A surface that mixes nonpolar side chains, exposed backbone and charged groups sets a binder two tasks: to cover the nonpolar area, and to provide partners for the polar groups it takes out of water. Here that surface is formed by helices and loops of an XRE family transcriptional regulator from Cyanophyceae, and the binder is an antibody Fv. All structures and outcomes are computed predictions, with no binding measured.

Target: MMSTHTLINLEQPKVGQLIRALRQEMQLTQEQFAGMVGVVFTTVNRWEKGHANPSPMALKIIAMKLDELGEKGRDLREKYDS

Starting design: VH: QVQLQESGPGLVKPSETLSLTCTVSGFSITNDPWHWVRQAPGKGLEWLGVIIWNGLTDYNTPFTSRLTISVDTSKNQFSLKLSSVTAADTAVYYCARLNLEDVSHWGQGTLVTVSS VL: EIVLTQSPDFQSVTPKEKVTITCRASQSVSSKLHWYQQKPDQSPKLLIKHASTLLSGIPSRFSGSGSGTDFTLTINSLEAEDAATYYCQQLYNLPLTFGQGTKLEIK

Structure prediction before any mutation:
């Protein structure tokens, strides 16, 4: 089943909630998650607090990770990106 | 401190596969995106693709049928294979860490010539 | 794909003059734009990140400005060592793209 949902229109507060849920599913700190996406720790903190929207590039990397998680990733998308 | 070094054959015959490896030192390649960029002689820079440590990739559209980027975390390396090469693929190939918010790191580049 | 168009393609410049290079994006890249310097047989060297942040170790004669679609790299008093090709690069969206380059030569 194709599941390449774009996140490009997902905005705060939902995008920050999705990021936090994804990071917690992966059991990562904000610093570890930032490394995965290629940003700095404070940027992830700002995303999760709703103080900034991720760029389209950051969202594409996050979407790639959601796709890797299979069913869990689809559950997260359905909860926050609907 | 972070260093990237390309390695691989400098001469490849037309129709064969170009294969390069980037060795990363001073930084772990896990959980970070890694890029390949090339530059034909006298021309500009062309982004080829990105890989994250778990093997997920995104390729620039012209290369989707010919390009494979892979990673070996145990060796702290990532690699490029470009199949069915022609003279148009002659270029200096760079591996790079192109962080969205931090400084960039580039390898020295390696010239690959496609010639009979 | 976001196209970056630099101007000029080439400029021959006298030392100590002010040089301005522009980069126009086909759509907004916010401030996610880098400037690189590349000398012959070398890899690109990052000069300015995020449109205007000068990297440590880069001479203060270099500066960057702009956001959205229009960006400028300025060299306030050109030195001979600044002869190189300059590229803008956007990191707003994949695929990552570069401007076509601006070659500066010393008269």
């Amino acid at each position: 089943m194709m599941s390449t949902h774009t996140l490009i229109n997902l905005e705060q507060p939902k995008v920050g909630q999705l990021i936090r849920a994804l990071r917690q599913e992966m059991q990562l700190t904000q610093e570890q998650f930032a490394g995965m996406v290629g940003v700095v720790f404070t940027t992830v903190n700002r995303w999760e607090k709703g103080h900034a929207n991720p760029s389209p590039m950051a969202l594409k990397i996050i979407a790639m990770k959601l796709d890797e998680l299979g069913e869990k990733g689809r559950d997260l998308r359905e909860k926050y990106d609907s | 401190q972070v260093q990237l070094q390309e390695s691989g054959p400098g001469l490849v015959k037309p129709s064969e596969t170009l294969s390069l490896t980037c060795t990363v030192s001073g930084f772990s390649i896990t959980n970070d995106p890694w890029h390949w960029v090339r530059q034909a002689p006298g021309k500009g820079l062309e982004w080829l693709g990105v890989i994250i440590w778990n093997g997920l990739t995104d390729y620039n559209t012209p290369f989707t049928s010919r390009l494979t980027i892979s990673v070996d975390t145990s060796k702290n390396q990532f690699s490029l294979k470009l199949s069915s090469v022609t003279a148009a693929d002659t270029a200096v190939y760079y591996c790079a860490r192109l962080n969205l918010e931090d400084v960039s790191h580039w390898g020295q580049g390696t010239l690959v010539t496609v010639s009979s | 794909e976001i196209v970056l168009t630099q101007s000029p393609d080439f400029q021959s410049v006298t030392p100590k003059e002010k040089v301005t290079i522009t980069c126009r994006a086909s759509q907004s890249v916010s401030s996610k734009l880098h400037w690189y310097q590349q000398k012959p047989d070398q890899s690109p060297k990052l000069l300015i990140k995020h449109a205007s942040t000068l990297l440590s170790g880069i001479p203060s004669r270099f500066s960057g400005s702009g956001s959205g679609t229009d960006f400028t790299l300025t060299i306030n008093s050109l030195e001979a060592e600044d002869a190189a090709t300059y590229y803008c690069q956007q990191l707003y969206n994949l695929p990552l793209t570069f401007g076509q380059g601006t070659k500066l030569e010393i008269k």

HC and LC denote the binder's heavy and light chains, each numbered sequentially. Every candidate is made from and compared with the current lead, and its substitution is kept only where stated.

## Candidate 1: HC 32

With D to N at HC position 32, predicted binding is about the same. This CDR-H1 residue only grazes the target, at G35 and G38 before and G35 and M36 after, so its charge probably matters little. A new contact between HC I52 and target M64 brings no evident benefit.

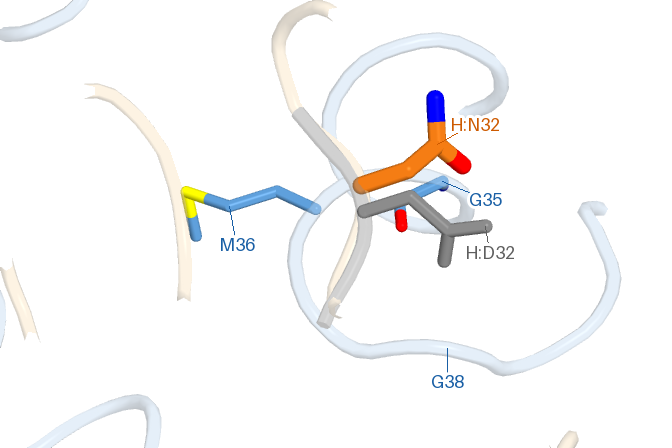
D (gray) to N (orange) at HC position 32, with target G35, M36 and G38 in blue. Here and below, any dashes link polar atoms that lie close in one sampled model; only those that persist from model to model count as bonds in the text.

## Candidate 2: HC 58

Changing D to G at HC position 58 leaves predicted binding essentially unchanged. The CDR-H2 aspartate forms a salt bridge with target K60, whereas glycine makes no lasting contact. That bridge appears dispensable.

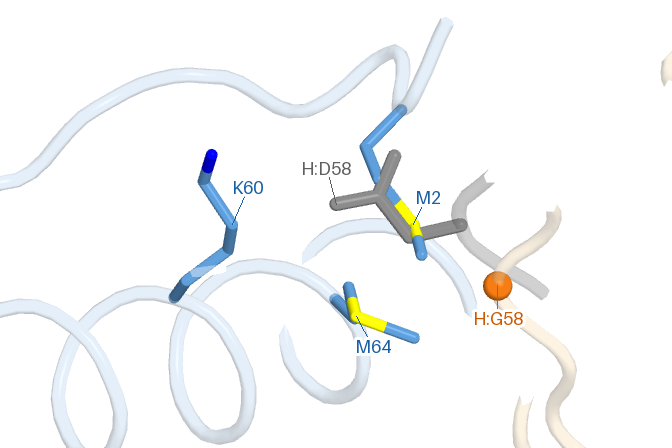
D to G at HC position 58, with target M2, K60 and M64.

## Candidate 3: LC 92

The candidate with Y to M at LC position 92 is predicted to bind worse. In CDR-L3, the tyrosine rests against target P56 and shares a backbone hydrogen bond with target M57. The variant cannot be placed reliably, but a flat ring plausibly suits proline better than a flexible chain does.

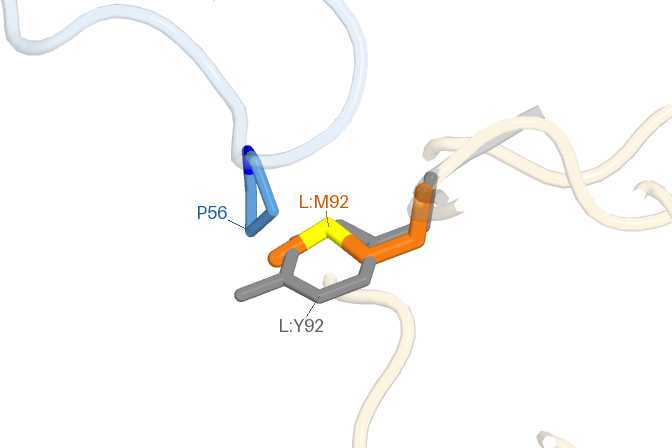
Y to M at LC position 92, with target P56.

## Candidate 4: LC 94

With L to K at LC position 94, the Fv is predicted to bind far worse. The CDR-L3 leucine lies against target M57 and K60, and the variant yields no dependable complex. Repulsion between the new lysine and target K60 is a likely cause.

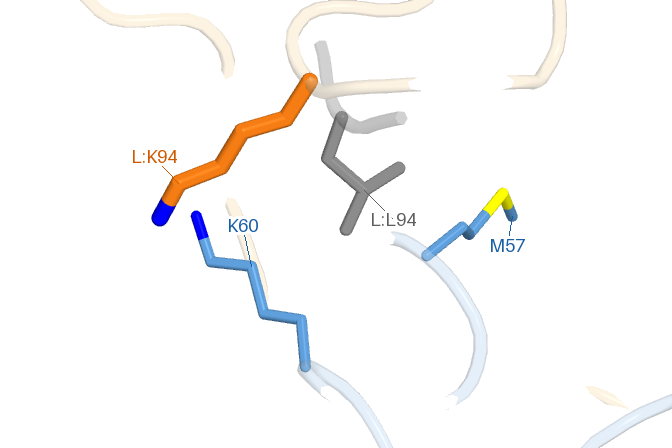
L to K at LC position 94, overlaid on the current lead's pose, with target M57 and K60.

## Candidate 5: HC 101

Changing E to Y at HC position 101 gives far worse predicted binding. The CDR-H3 glutamate contacts target V39, V40 and T43, hydrogen bonding to T43 and the V40 backbone. The variant's placement is uncertain, but a bulky phenol probably cannot reproduce the carboxylate's bonds.

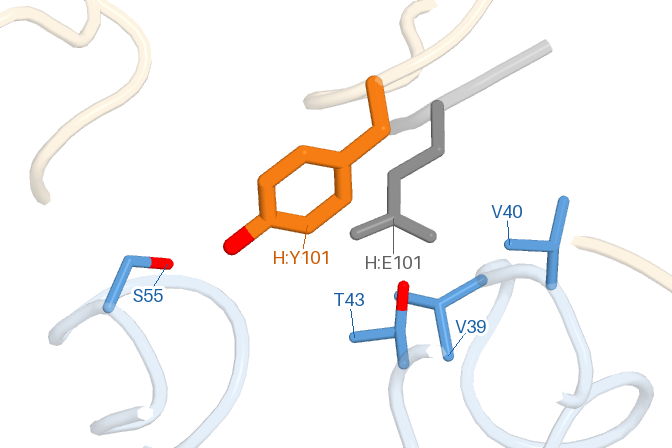
E to Y at HC position 101, with target V39, V40, T43 and S55.

## Candidate 6: LC 92

An Fv carrying Y to F at LC position 92 is predicted to bind about equally well. Phenylalanine retains both the contact with target P56 and the backbone bond to target M57. Taken with the methionine result, this suggests that the ring matters and the hydroxyl is optional.

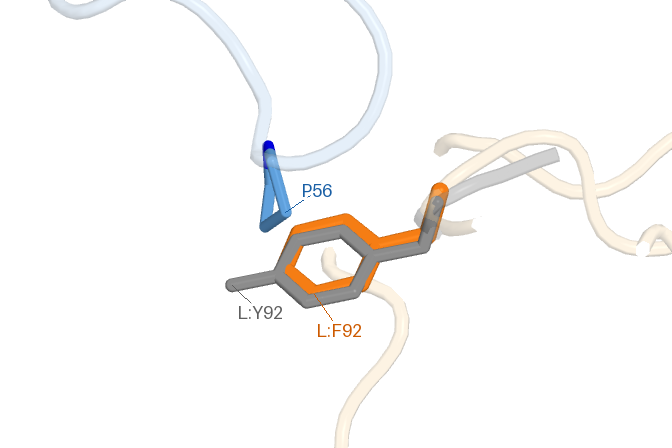
Y to F at LC position 92, with target P56.

## Candidate 7: LC 32

With K to Y at LC position 32, the candidate is predicted to bind better and becomes the current lead. The lysine has no persistent partner on the target, while tyrosine lies against target S55. The more rigid ring seems to bring CDR-L1 into the interface, next to the stretch held by CDR-L3.

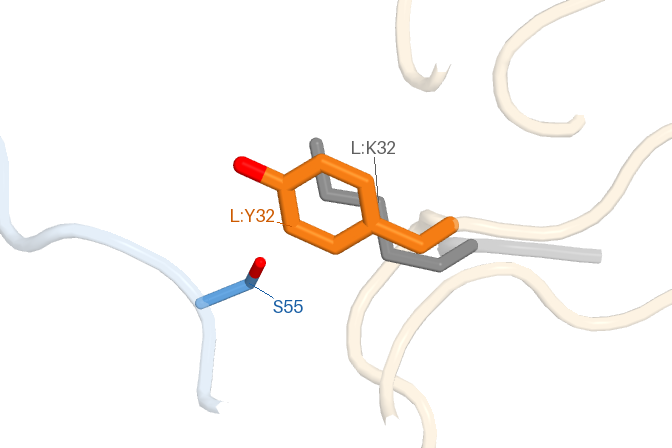
K to Y at LC position 32, with target S55.

## Candidate 8: HC 101

Repeated on the current lead, E to Y at HC position 101 again makes predicted binding far worse. The glutamate it replaces still bonds to target T43 and the V40 backbone, and the variant has no well-defined binding mode. LC Y32 evidently cannot compensate.

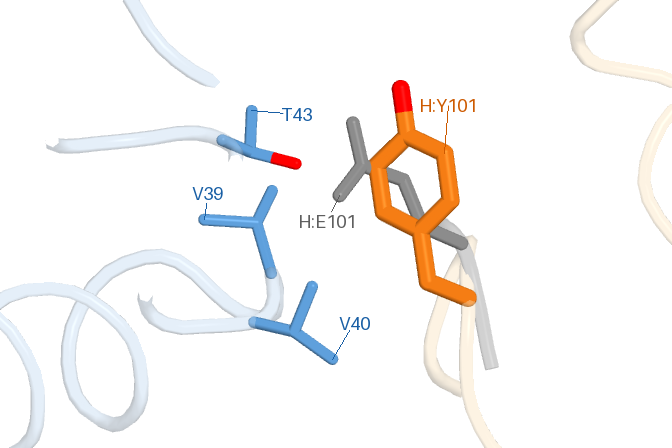
E to Y at HC position 101, with target V39, V40 and T43.

## Candidate 9: HC 101

The candidate with E to S at HC position 101 is predicted to bind worse. Serine only brushes target G38, V39 and V40 and makes neither of the glutamate's hydrogen bonds. HC L56 also loses contact with target K65. Polarity alone seems insufficient without the glutamate's reach or charge.

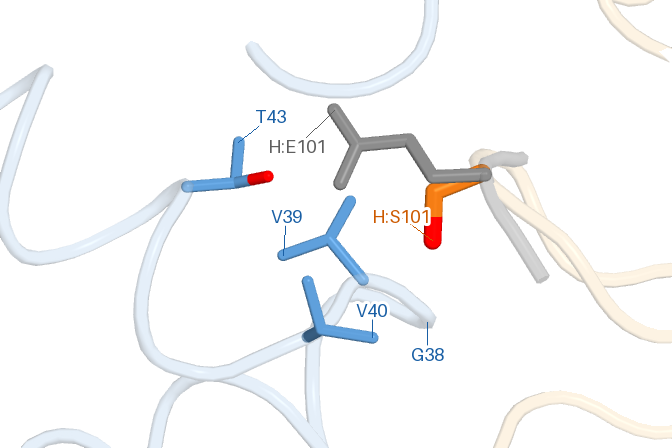
E to S at HC position 101, with target G38, V39, V40 and T43.

## Candidate 10: HC 58

Changing D to W at HC position 58 has little effect on predicted binding. In the current lead the aspartate merely skims target M64, and tryptophan comes similarly close to target K60. Neither appears to contribute much in this setting.

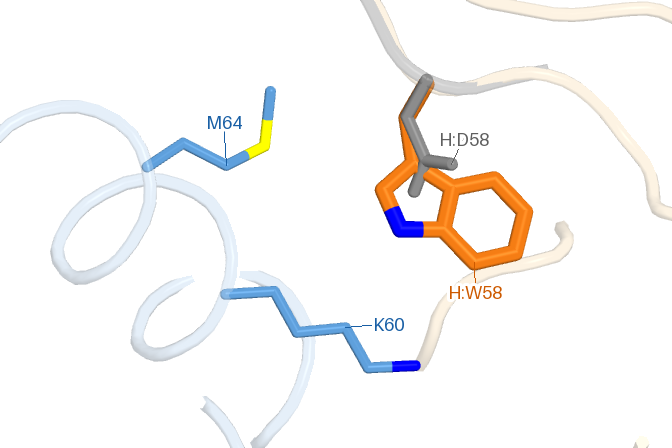
D to W at HC position 58, with target K60 and M64.

## Candidate 11: LC 93

With N to D at LC position 93, predicted binding stays level. This CDR-L3 residue keeps its contact with target P56 and adds a salt bridge to target K60. The cost of stripping water from the charges may cancel their attraction.

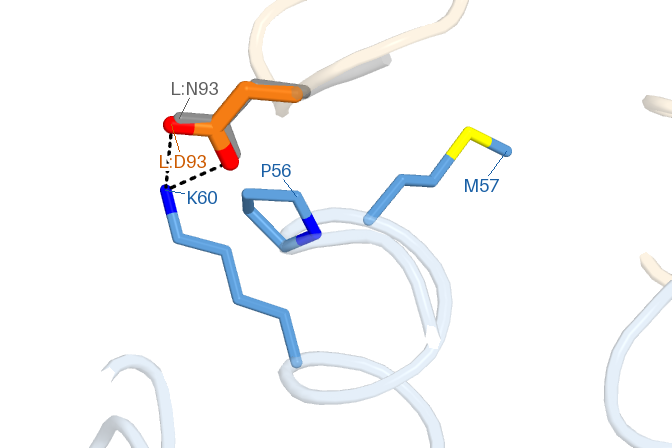
N to D at LC position 93, with target P56, M57 and K60.

## Candidate 12: LC 94

An Fv carrying L to D at LC position 94 is predicted to bind better, and the substitution is kept. Leucine's packing against target M57 and K60 gives way to a salt bridge with K60. Elsewhere, HC D58 gains contact with target K60, and HC L100 with target A58. The opposite effects of lysine and aspartate suggest that charge complementarity matters here.

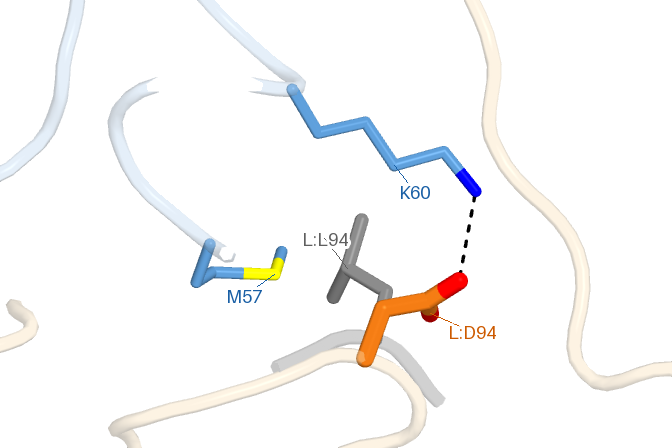
L to D at LC position 94, with target M57 and K60.

## Candidate 13: HC 100

Changing L to Y at HC position 100 yields a candidate predicted to bind far worse. The CDR-H3 leucine nestles among target G38, V39, M57 and A58, with a backbone hydrogen bond to G38. No reliable complex emerges for tyrosine, which is probably too large for this recess.

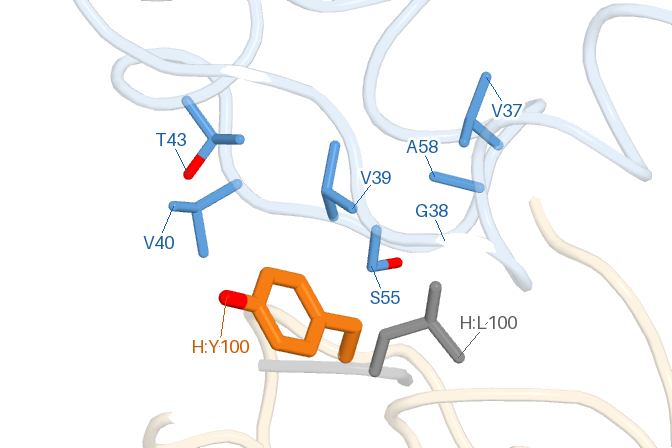
L to Y at HC position 100, overlaid on the current lead's pose, with target residues including G38, V39 and A58.

## Candidate 14: HC 53

With W to S at HC position 53, the Fv is predicted to bind better and takes over as the current lead. The CDR-H2 tryptophan contacts target M26 and K65, whereas serine has no stable contact, and HC L56 now reaches target D67. Removing bulk may let the loop settle, but the contacts alone do not explain the gain.

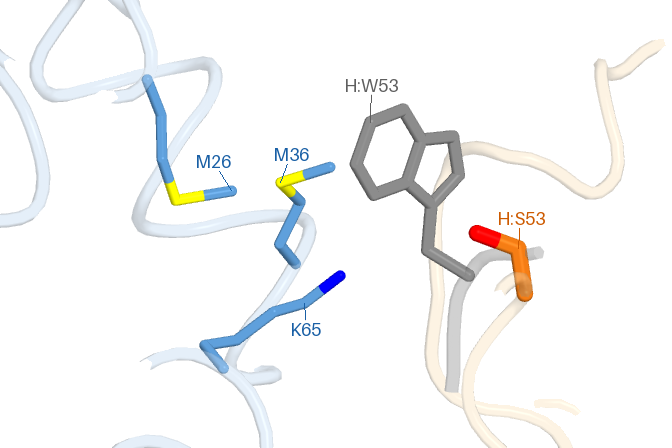
W to S at HC position 53, with target M26, M36 and K65.

## Candidate 15: HC 100

After a change of L to D at HC position 100, predicted binding is far worse. Leucine occupies the recess formed by target G38, V39, M57 and A58, and the variant's position is unresolved. Burying a carboxylate in such nonpolar surroundings is likely to be costly.

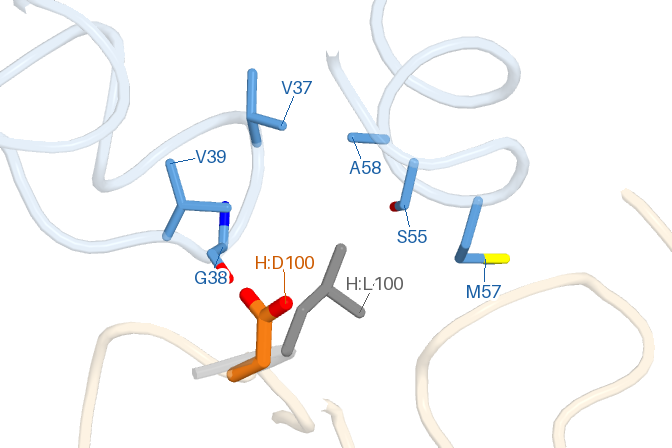
L to D at HC position 100, overlaid on the current lead's pose, with target residues including G38, V39, M57 and A58.

## Candidate 16: LC 94

The candidate with D to W at LC position 94 is predicted to bind worse. Tryptophan spreads across target M57, K60, I61 and M64, and its backbone hydrogen bonds to K60, but the salt bridge is gone. HC L56, D58 and L100 lose contact with target D67, K60 and A58, respectively. Broader local packing apparently does not repay these losses.

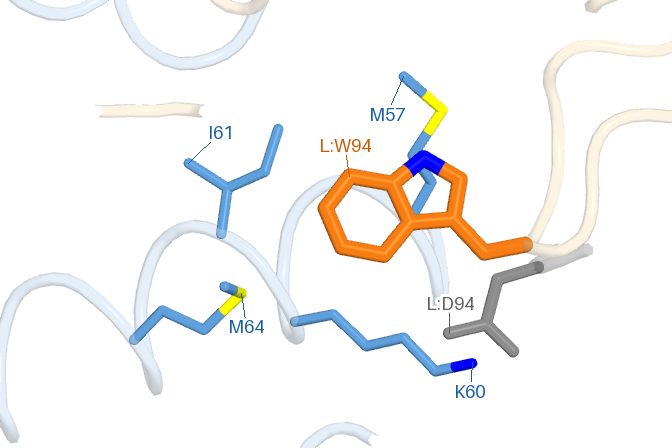
D to W at LC position 94, with target M57, K60, I61 and M64.

## Candidate 17: LC 93

Changing N to T at LC position 93 gives better predicted binding, and the substitution is carried forward. Both residues sit against target P56, and HC D58 loses a salt bridge with target K60, so the contacts offer no clear explanation. The branched threonine might steady CDR-L3.

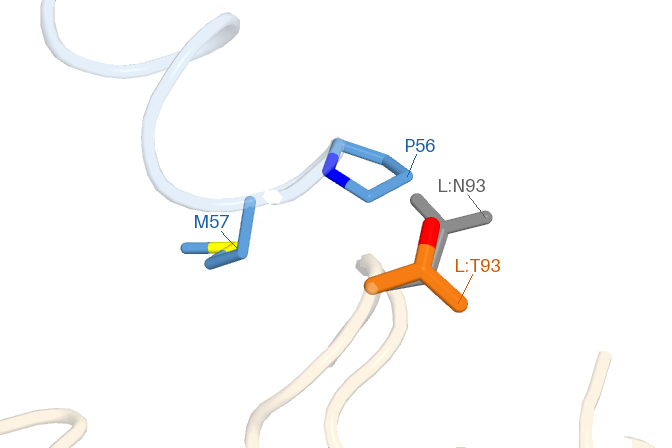
N to T at LC position 93, with target P56 and M57.

## Candidate 18: HC 58

With D to W at HC position 58, the Fv is now predicted to bind worse. Aspartate contacts target K60 and tryptophan adds target M64, but HC L100 loses its packing against target G38. Because this substitution is neutral in candidate 10, the intervening changes may leave less room for bulk.

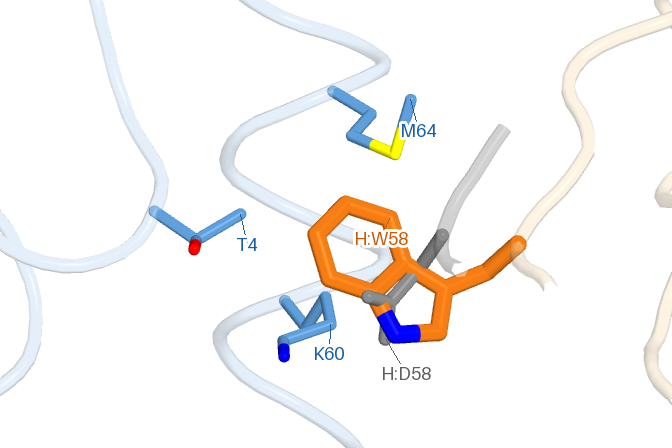
D to W at HC position 58, with target T4, K60 and M64.

## The resulting design

The best design overall: VH: QVQLQESGPGLVKPSETLSLTCTVSGFSITNDPWHWVRQAPGKGLEWLGVIISNGLTDYNTPFTSRLTISVDTSKNQFSLKLSSVTAADTAVYYCARLNLEDVSHWGQGTLVTVSS VL: EIVLTQSPDFQSVTPKEKVTITCRASQSVSSYLHWYQQKPDQSPKLLIKHASTLLSGIPSRFSGSGSGTDFTLTINSLEAEDAATYYCQQLYTDPLTFGQGTKLEIK

It combines K to Y at LC position 32, N to T at LC position 93, L to D at LC position 94 and W to S at HC position 53. It is predicted to bind far better than the starting design, and its interface is modelled with confidence.

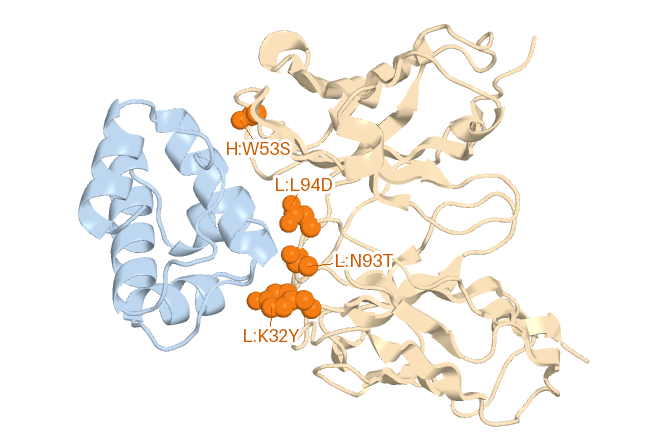
The whole final complex, with the target in pale blue, the binder in pale orange and the substituted side chains as orange spheres.

## What the target favors

The predictions favor an interface carried by CDR-H3 and CDR-L3. HC 100 calls for a medium-sized aliphatic side chain, here leucine, between target G38, V39, M57 and A58. HC 101 calls for glutamate, which reaches target T43 and the V40 backbone. On the light chain, the preferences are an aromatic ring at LC 92 and threonine at LC 93 against target P56, aspartate at LC 94 facing target K60, and tyrosine at LC 32 beside target S55. In CDR-H2, HC I52 and L56 cover target M64, and a small serine is preferred to tryptophan at HC 53.

The predictions argue against an aromatic or acidic residue at HC 100, a short or aromatic one at HC 101, methionine at LC 92, lysine or tryptophan at LC 94, and tryptophan at HC 58 once the other substitutions are present. Added contacts are not enough in themselves: a salt bridge to target K60 accompanies better predicted binding from LC 94, but no gain from neighboring LC 93.